How does a binder cover greasy side chains without stranding the polar groups beside them, which lose their water when buried? That is the problem at this loop-rich site on a bacterial spore coat protein U/FanG domain-containing protein. The binder is a nanobody, numbered sequentially like the target. All structures and binding effects here come from computation, not experiment.

Target: MLLCLFLVGRAQAACTVSATGINFGVYDTFAVTPLDSTGSITVSCDRNPPTDVTVAIGPSGTSGGFTPRMMGQASRPGRLNYNLFTNASRNVIWGDGTGGTATVFLRKINRNHPETATIYGRIPPLQSVASGSYSDRLTVTITP

Starting nanobody: EVQLVESGGGLVQAGGSLRLSCVASGIDVSEYSLAWYRQPPGNERDWVATIRLDLTAYADSVKGRFTVSRDNAKNTLYLQMNSLEPEDTATYYCWDQENAIWGQGTLVTVSS

The predicted pose of the binder on its target:
């Protein structure tokens, strides 16, 4: 069972965003500990003087929300709950700033100084799901 | 039709205990992966505990204080909450993994 997240960045005029996907690897439906992984978002801006940027991650393309985000199967009904966090303790949900979610603030970005933020992902344990591949698509929005 | 109905929420002082119930219909709780999630005021819903077959798992913030269980004869999922803290204040939801169904939620308020 392969679990992947696809993040799609929305660029603003002078800034671009790139993201690694998050690969959680194999989910054992009998494991009693969460499955954790990380990814990153890098923002580069062609600005002089440098600019500050707010980074939001949108709701799940599968569930339509943050409570929780879900991975899905192509052409199948299986769903896996997961979420993305701003911190290593995984207790602050990275979203768009609504509903108690947080955004990430990156400072002093220009062409010579891109900035990178770490995404902390978690899949709760013991979810009974069919075998196969699960994925979700997320939009990353940067606001200079 | 699958339905989940939570109850047992209320106001409790810090250090106290509550037991939440989730009565299921349209499914057999003994055969399904069932979970508790909670949504603190002004925050999004987050995972608390899951029971599947004879296995249980808990979020770090509740380990040792909360116990998830079920009564198959009553088709009911429970969450026993002990040593409650103000940070446990939230609306608690029951979740059916296989059918992707939420209950309506029950509010727990823990006062200092």
């Amino acid at each position: 069972m392969l679990l992947c997240l696809f993040l799609v960045g929305r660029a603003q005029a002078a800034c671009t965003v790139s993201a690694t996907g998050i690969n959680f690897g194999v989910y054992d439906t009998f494991a009693v500990t969460p499955l954790d992984s990380t990814g990153s978002i890098t923002v580069s801006c062609d600005r002089n003087p440098p600019t500050d940027v707010t980074v939001a991650i949108g709701p799940s393309g599968t569930s339509g929300g943050f409570t929780p985000r879900m991975m899905g199967q192509a052409s199948r009904p299986g769903r896996l709950n997961y979420n993305l966090f701003t911190n290593a303790s995984r207790n602050v949900i990275w979203g768009d700033g609504t509903g108690g979610t947080a955004t990430v603030f990156l400072r002093k970005i220009n062409r010579n100084h891109p900035e990178t933020a770490t995404i902390y992902g978690r899949i709760p344990p013991l979810q009974s799901v069919a075998s196969g591949s699960y994925s979700d698509r997320l939009t990353v929005t940067i606001t200079p | 039709e699958v339905q989940l109905v939570e109850s047992g929420g209320g106001l409790v002082q810090a250090g106290g205990s509550l037991r939440l119930s989730c009565v299921a219909s349209g499914i057999d709780v003994s055969e399904y992966s069932l979970a508790w999630y909670r949504q603190p005021p002004g925050n999004e819903r987050d995972w608390v505990a899951t029971i599947r077959l004879d296995l249980t798992a808990y979020a770090d913030s509740v380990k040792g204080r909360f116990t998830v269980s079920r009564d198959n004869a009553k088709n009911t999922l429970y969450l026993q909450m002990n040593s409650l803290e103000p940070e446990d204040t939230a609306t608690y939801y029951c979740w059916d993994q296989e059918n992707a169904i939420w209950g309506q939620g029950t509010l727990v308020t823990v006062s200092s």

Each mutant is built from and compared with the running best, initially the starting nanobody.

## Mutant 1

Binder Thr56, in CDR2, only grazes target Val32 and Leu126. Could p.Thr56Pro give a tighter hold?

Prediction: No, a looser hold. Proline grazes the same pair, but binder Leu55 loses its packing against target Val32. Proline's rigid backbone may displace its neighbour.

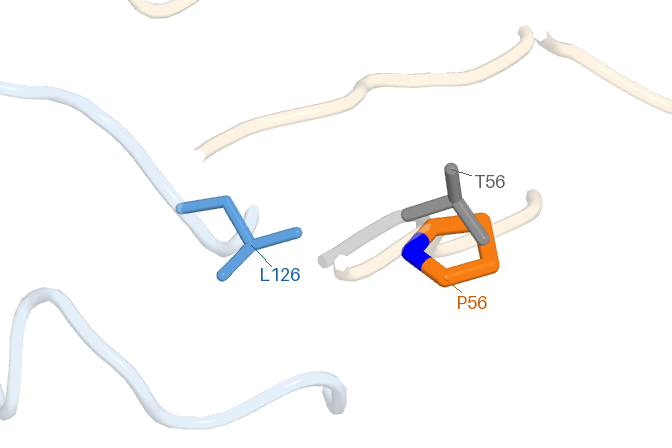
The p.Thr56Pro swap near target Leu126, with the old side chain gray, the new orange and the target blue. These views use one predicted model apiece and draw its polar contacts as dashes; a bond that most other predictions lack is treated as absent in the text.

## Mutant 2

Beside lightly engaged Thr56, binder Ala57 nestles against target Val32, Pro125 and Leu126. Does p.Thr56Leu/p.Ala57Tyr tend to improve or spoil binding?

Prediction: It tends to spoil it badly, leaving no reliable pose. Tyrosine may overfill alanine's niche, though leucine could share the blame.

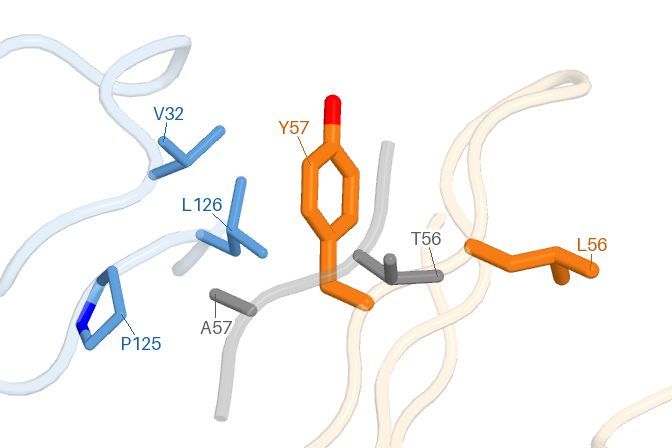
The p.Thr56Leu/p.Ala57Tyr swaps with target Val32, Pro125 and Leu126.

## Mutant 3

Binder Ala100, in CDR3, makes no lasting target contact. Is p.Ala100Arg something I'd regret ordering?

Prediction: No, it improves binding and becomes the running best. Arginine reaches target Met70 and Arg79. Since two arginines carry like charges, the gain probably comes from the longer chain's packing.

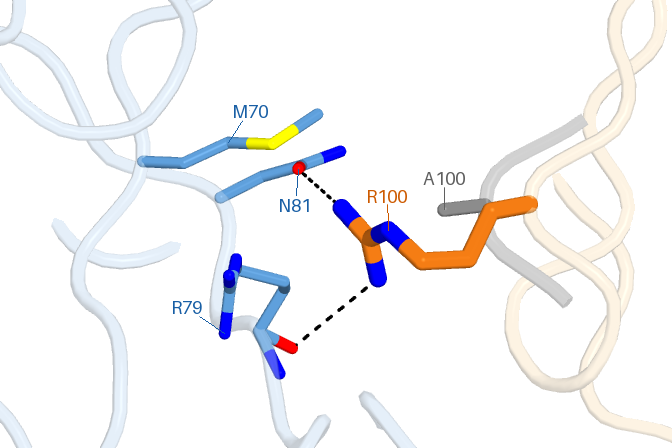
The p.Ala100Arg swap with target Met70, Arg79 and Asn81.

## Mutant 4

Binder Arg52, in CDR2, hydrogen-bonds to target Thr29's backbone and side chain and touches Phe30, Leu126 and Ser128. Binder Arg100 meets target Met70 and Arg79. Could p.Arg52Tyr/p.Arg100Gln tighten the hold?

Prediction: Yes, a tighter hold, and both swaps carry forward. Tyr52 gives up target Thr29, keeps the other partners and hydrogen-bonds to Ser128. Gln100 retains only target Arg79. An aromatic ring plausibly suits target Phe30, and glutamine may ease charge repulsion, but neither swap can claim the credit alone.

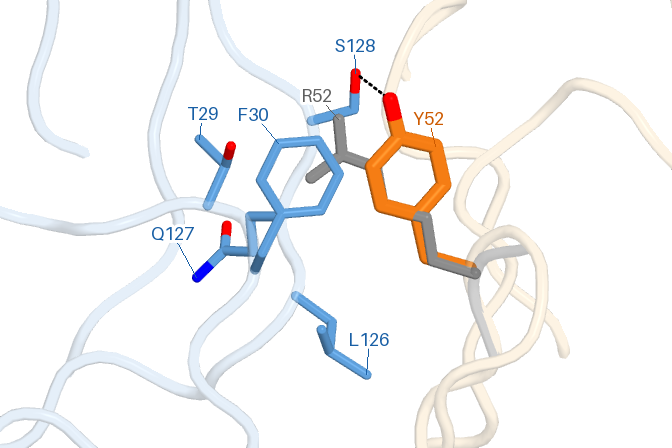
The p.Arg52Tyr swap with target Thr29, Phe30, Leu126 and Ser128.

## Mutant 5

Binder Leu55, in CDR2, lies against target Phe30, Val32 and Leu126, while binder Trp95, in CDR3, covers target Met70 and Asn81. Would p.Leu55Phe/p.Trp95Val improve binding or spoil it?

Prediction: It spoils it severely, and no dependable pose emerges. Phenylalanine may crowd its patch, valine may leave a hollow, or both.

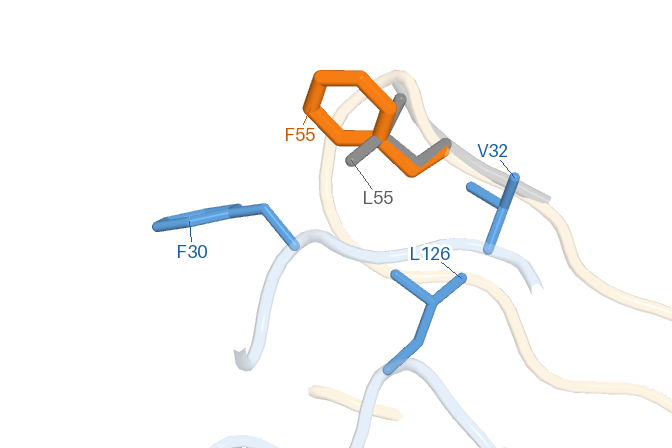
The p.Leu55Phe swap overlaid on the earlier pose, with target Phe30, Val32 and Leu126.

## Mutant 6

Binder Leu53 brushes target Phe30, part of the nonpolar patch under binder Leu55. Would I regret ordering p.Leu53Asp/p.Leu55Tyr?

Prediction: Probably; binding gets far worse, and the pose is uncertain. A charge beside the patch could be costly, as could a bulky ring within it.

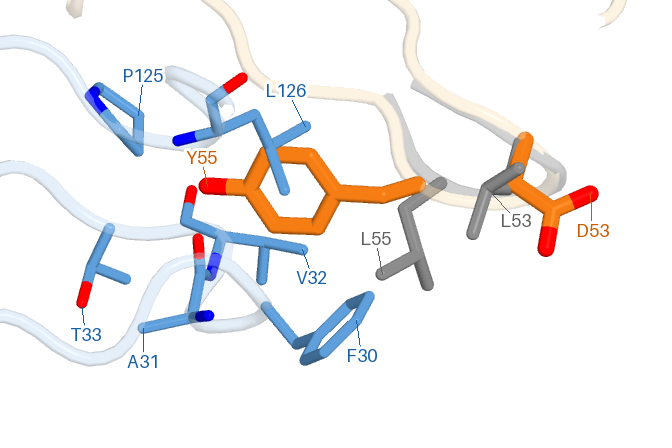
The p.Leu53Asp/p.Leu55Tyr swaps overlaid on the earlier pose, with target Phe30, Val32 and Leu126.

## Mutant 7

Binder Thr56 skims target Val32 and Leu126. Binder Gln97, in CDR3, hydrogen-bonds to target Arg79's backbone and touches Gln127 and Ser128. Could p.Thr56Arg/p.Gln97Leu strengthen the grip?

Prediction: No, the grip loosens. Arg56 still only skims. Leu97 keeps the packing and adds target Val129, but loses the hydrogen bond. That bond may be worth more than the added contact, although Arg56 could also contribute.

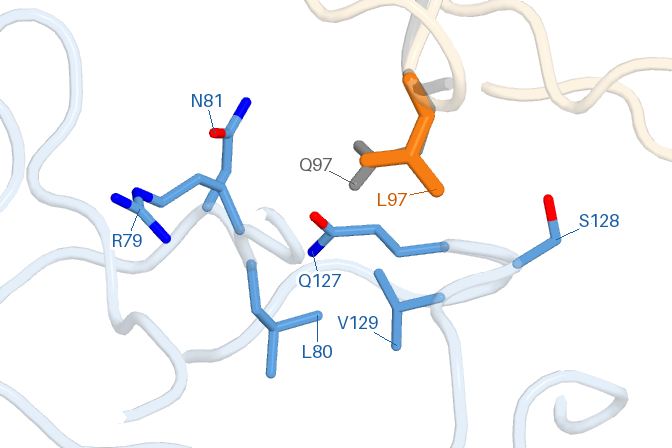
The p.Gln97Leu swap with target Arg79, Gln127, Ser128 and Val129.

## Mutant 8

Binder Leu55 rests on target Phe30, Val32 and Leu126, with binder Thr56 at the fringe. Does p.Leu55Trp/p.Thr56Trp tend to help or harm binding?

Prediction: It harms it greatly, with no trustworthy pose. Two adjacent indole rings are probably more than this stretch of CDR2 can accommodate.

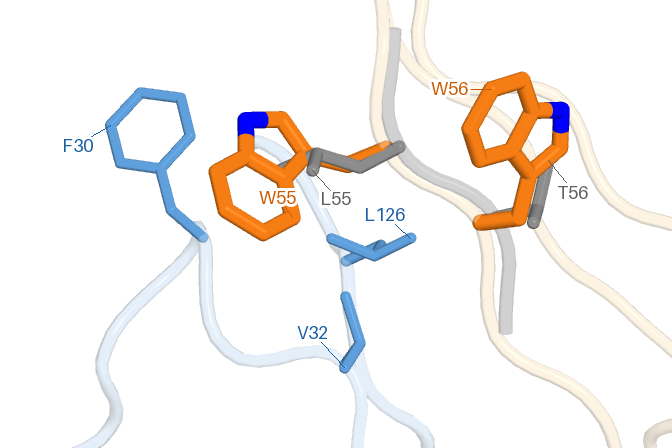
The p.Leu55Trp/p.Thr56Trp swaps overlaid on the earlier pose, with target Phe30, Val32 and Leu126.

## Mutant 9

Binder Ser33, in CDR1, hydrogen-bonds to target Leu126's backbone. Is p.Ser33Ala an order I'd regret?

Prediction: Probably; binding gets much worse, and the binder cannot be placed reliably. Alanine removes only the hydroxyl, which suggests that this hydrogen bond anchors the interface.

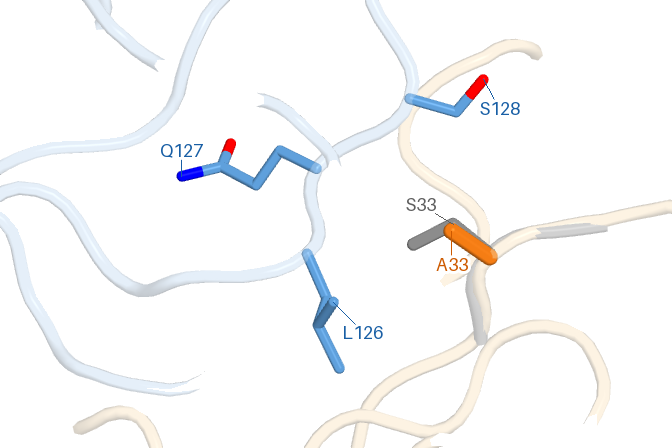
The p.Ser33Ala swap overlaid on the earlier pose, with target Leu126, Gln127 and Ser128.

## Mutant 10

Binder Ser33 reaches target Leu126's backbone with a very short side chain. Could p.Ser33Tyr give a firmer hold?

Prediction: No, a far looser one, with no credible pose. Tyrosine has a hydroxyl too, but its ring likely carries it well past serine's partner.

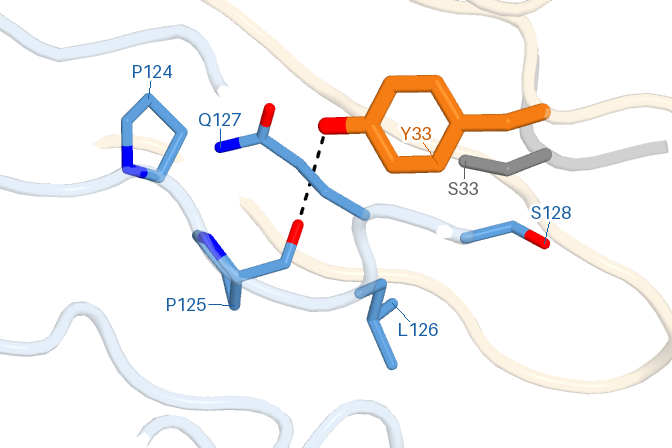
The p.Ser33Tyr swap with target Pro124 through Ser128.

## Mutant 11

Binder Ser33 still holds target Leu126's backbone. Could you tell me whether p.Ser33Arg improves or spoils binding?

Prediction: It spoils it badly. Arginine hydrogen-bonds to target Thr29 and the backbone of Gln127, and contacts appear elsewhere. However, the bond to target Leu126 disappears, and binder Tyr52 stops packing against target Ser128. Extra contacts apparently cannot replace serine's close fit.

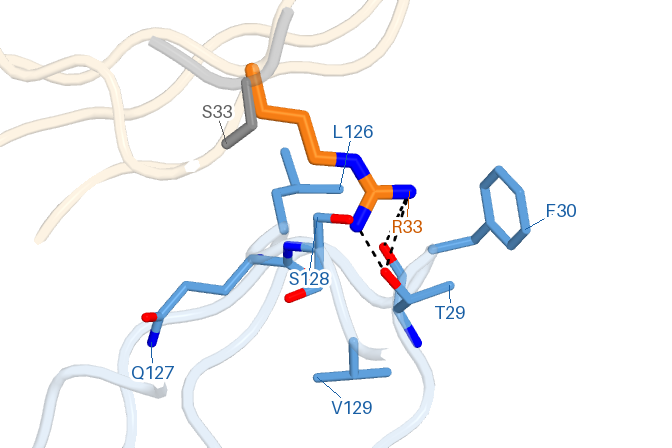
The p.Ser33Arg swap with target Thr29, Leu126, Gln127 and Ser128.

## Mutant 12

In CDR2, binder Asp54 has no steady target partner, and Thr56 hardly reaches target Val32 and Leu126. Would I be sorry to order p.Asp54Gly/p.Thr56Ile?

Prediction: Probably; binding falls sharply and the pose is unresolved. The old contacts do not explain this, though either swap might reshape the loop.

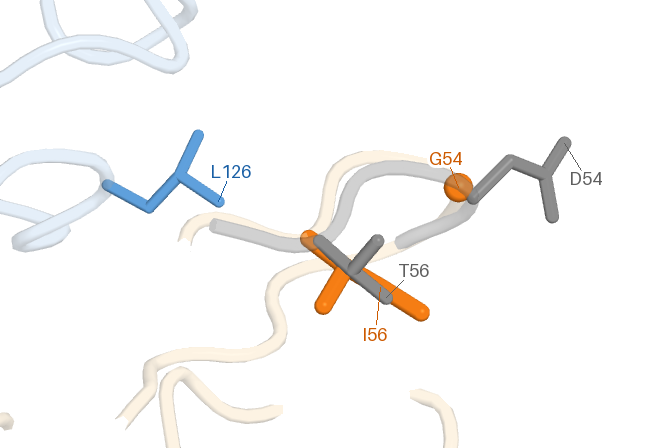
The p.Asp54Gly/p.Thr56Ile swaps overlaid on the earlier pose, with target Leu126.

## Mutant 13

Binder Tyr52 presses against target Phe30, Leu126 and Ser128, hydrogen-bonding to the last. Could p.Tyr52Asn tighten the hold?

Prediction: No, it loosens. Asparagine loses target Phe30 and the hydrogen bond, and only brushes Leu126 and Ser128. It seems too small to span the surface the ring covers.

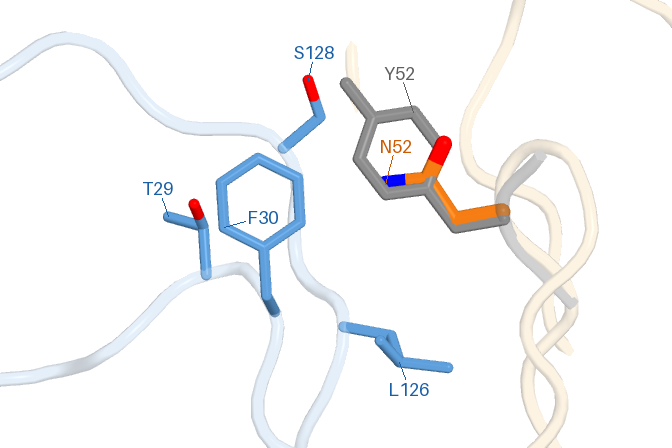
The p.Tyr52Asn swap with target Thr29, Phe30, Leu126 and Ser128.

## Mutant 14

Binder Tyr32, in CDR1, has no persistent target contact. Does p.Tyr32Asn tend to improve or spoil binding?

Prediction: It tends to improve it, and this mutant becomes the running best. Asparagine has no steady partner either, so contacts do not explain the gain. An indirect effect on neighbouring binder Ser33 is possible.

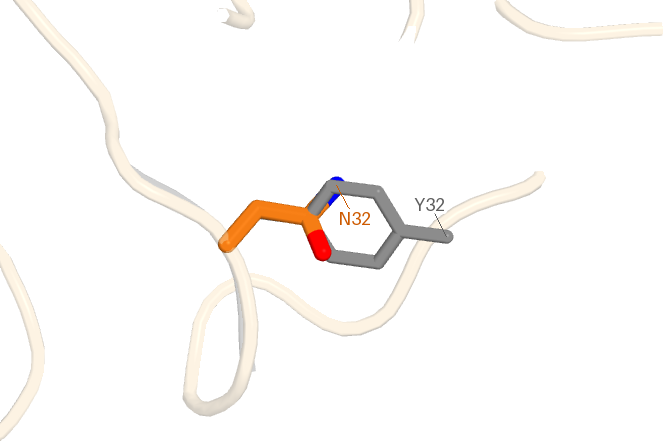
The p.Tyr32Asn swap, with no target residue near enough to draw.

## Mutant 15

Binder Ala57 tucks its methyl among target Val32, Pro125 and Leu126. Is p.Ala57Val something I'd regret ordering?

Prediction: Probably; binding gets far worse, with no convincing pose. Even two extra methyl groups appear too much, consistent with the earlier mutant carrying tyrosine here.

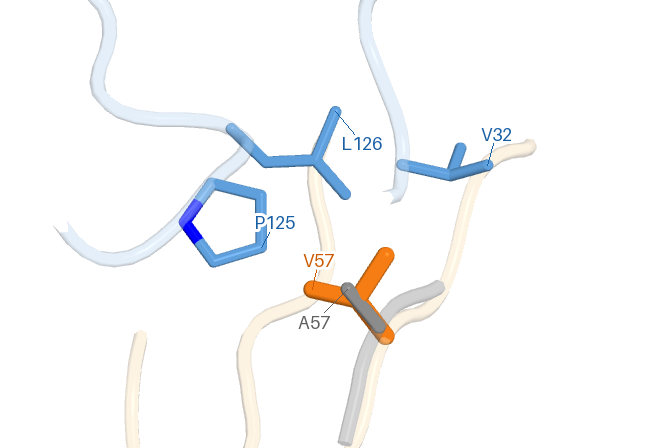
The p.Ala57Val swap overlaid on the earlier pose, with target Val32, Pro125 and Leu126.

## Mutant 16

Binder Glu98, in CDR3, hydrogen-bonds to target Ser128. Could p.Glu98Tyr give a tighter grip?

Prediction: No, a looser grip. Tyrosine finds no lasting partner. Binder Ser33 and Tyr52 gain contacts with target Ser128, but these seemingly fail to make up for the carboxylate's bond.

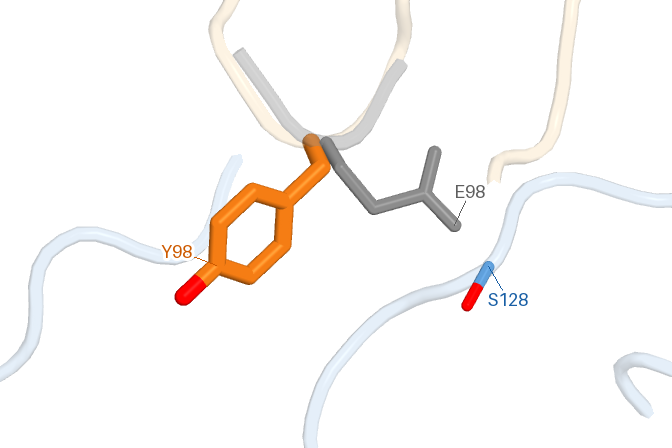
The p.Glu98Tyr swap with target Ser128.

## Mutant 17

Binder Thr50, in CDR2, leans on target Leu126. Would p.Thr50Ile improve or spoil binding?

Prediction: It seems to do neither, so threonine stays. Isoleucine also reaches target Pro125 and Gln127, while binder Ala57 loses target Leu126. The gains and losses may cancel.

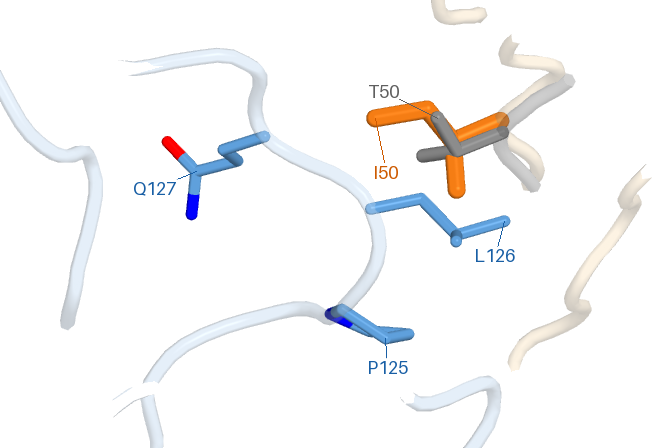
The p.Thr50Ile swap with target Pro125, Leu126 and Gln127.

## What does this target want?

The overall best carries p.Tyr32Asn/p.Arg52Tyr/p.Ala100Gln and is predicted to bind far better than the start, with a confidently modelled interface.

Final nanobody: EVQLVESGGGLVQAGGSLRLSCVASGIDVSENSLAWYRQPPGNERDWVATIYLDLTAYADSVKGRFTVSRDNAKNTLYLQMNSLEPEDTATYYCWDQENQIWGQGTLVTVSS

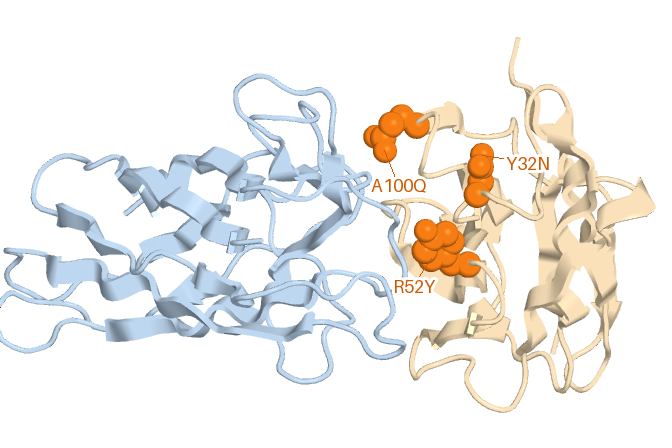
The final complex, with the target pale blue, the binder pale orange and side chains changed from the start as orange spheres.

The predictions favor a close fit around target Phe30, Val32 and Leu126: aromatic Tyr52, aliphatic Leu55 and tiny Ala57 on the binder, with threonine or isoleucine at position 50. They also favor hydrogen bonds from binder Ser33 and probably Gln97 to the target backbone, and from binder Glu98 to target Ser128. Binder position 100 appears to want enough length to reach target Arg79, and binder Asn32 is preferred for unclear reasons.

Binder Trp95 and framework residues Tyr37, Glu44, Arg45, Trp47 and Trp102 complete the modelled interface, though none is tested alone.

The predictions argue against replacing binder Ser33, enlarging Ala57, shrinking Tyr52 or trading hydrogen bonds for bulk. Rings at binder position 55 and swaps at 56 also fare poorly, although only Pro56 is tried in isolation.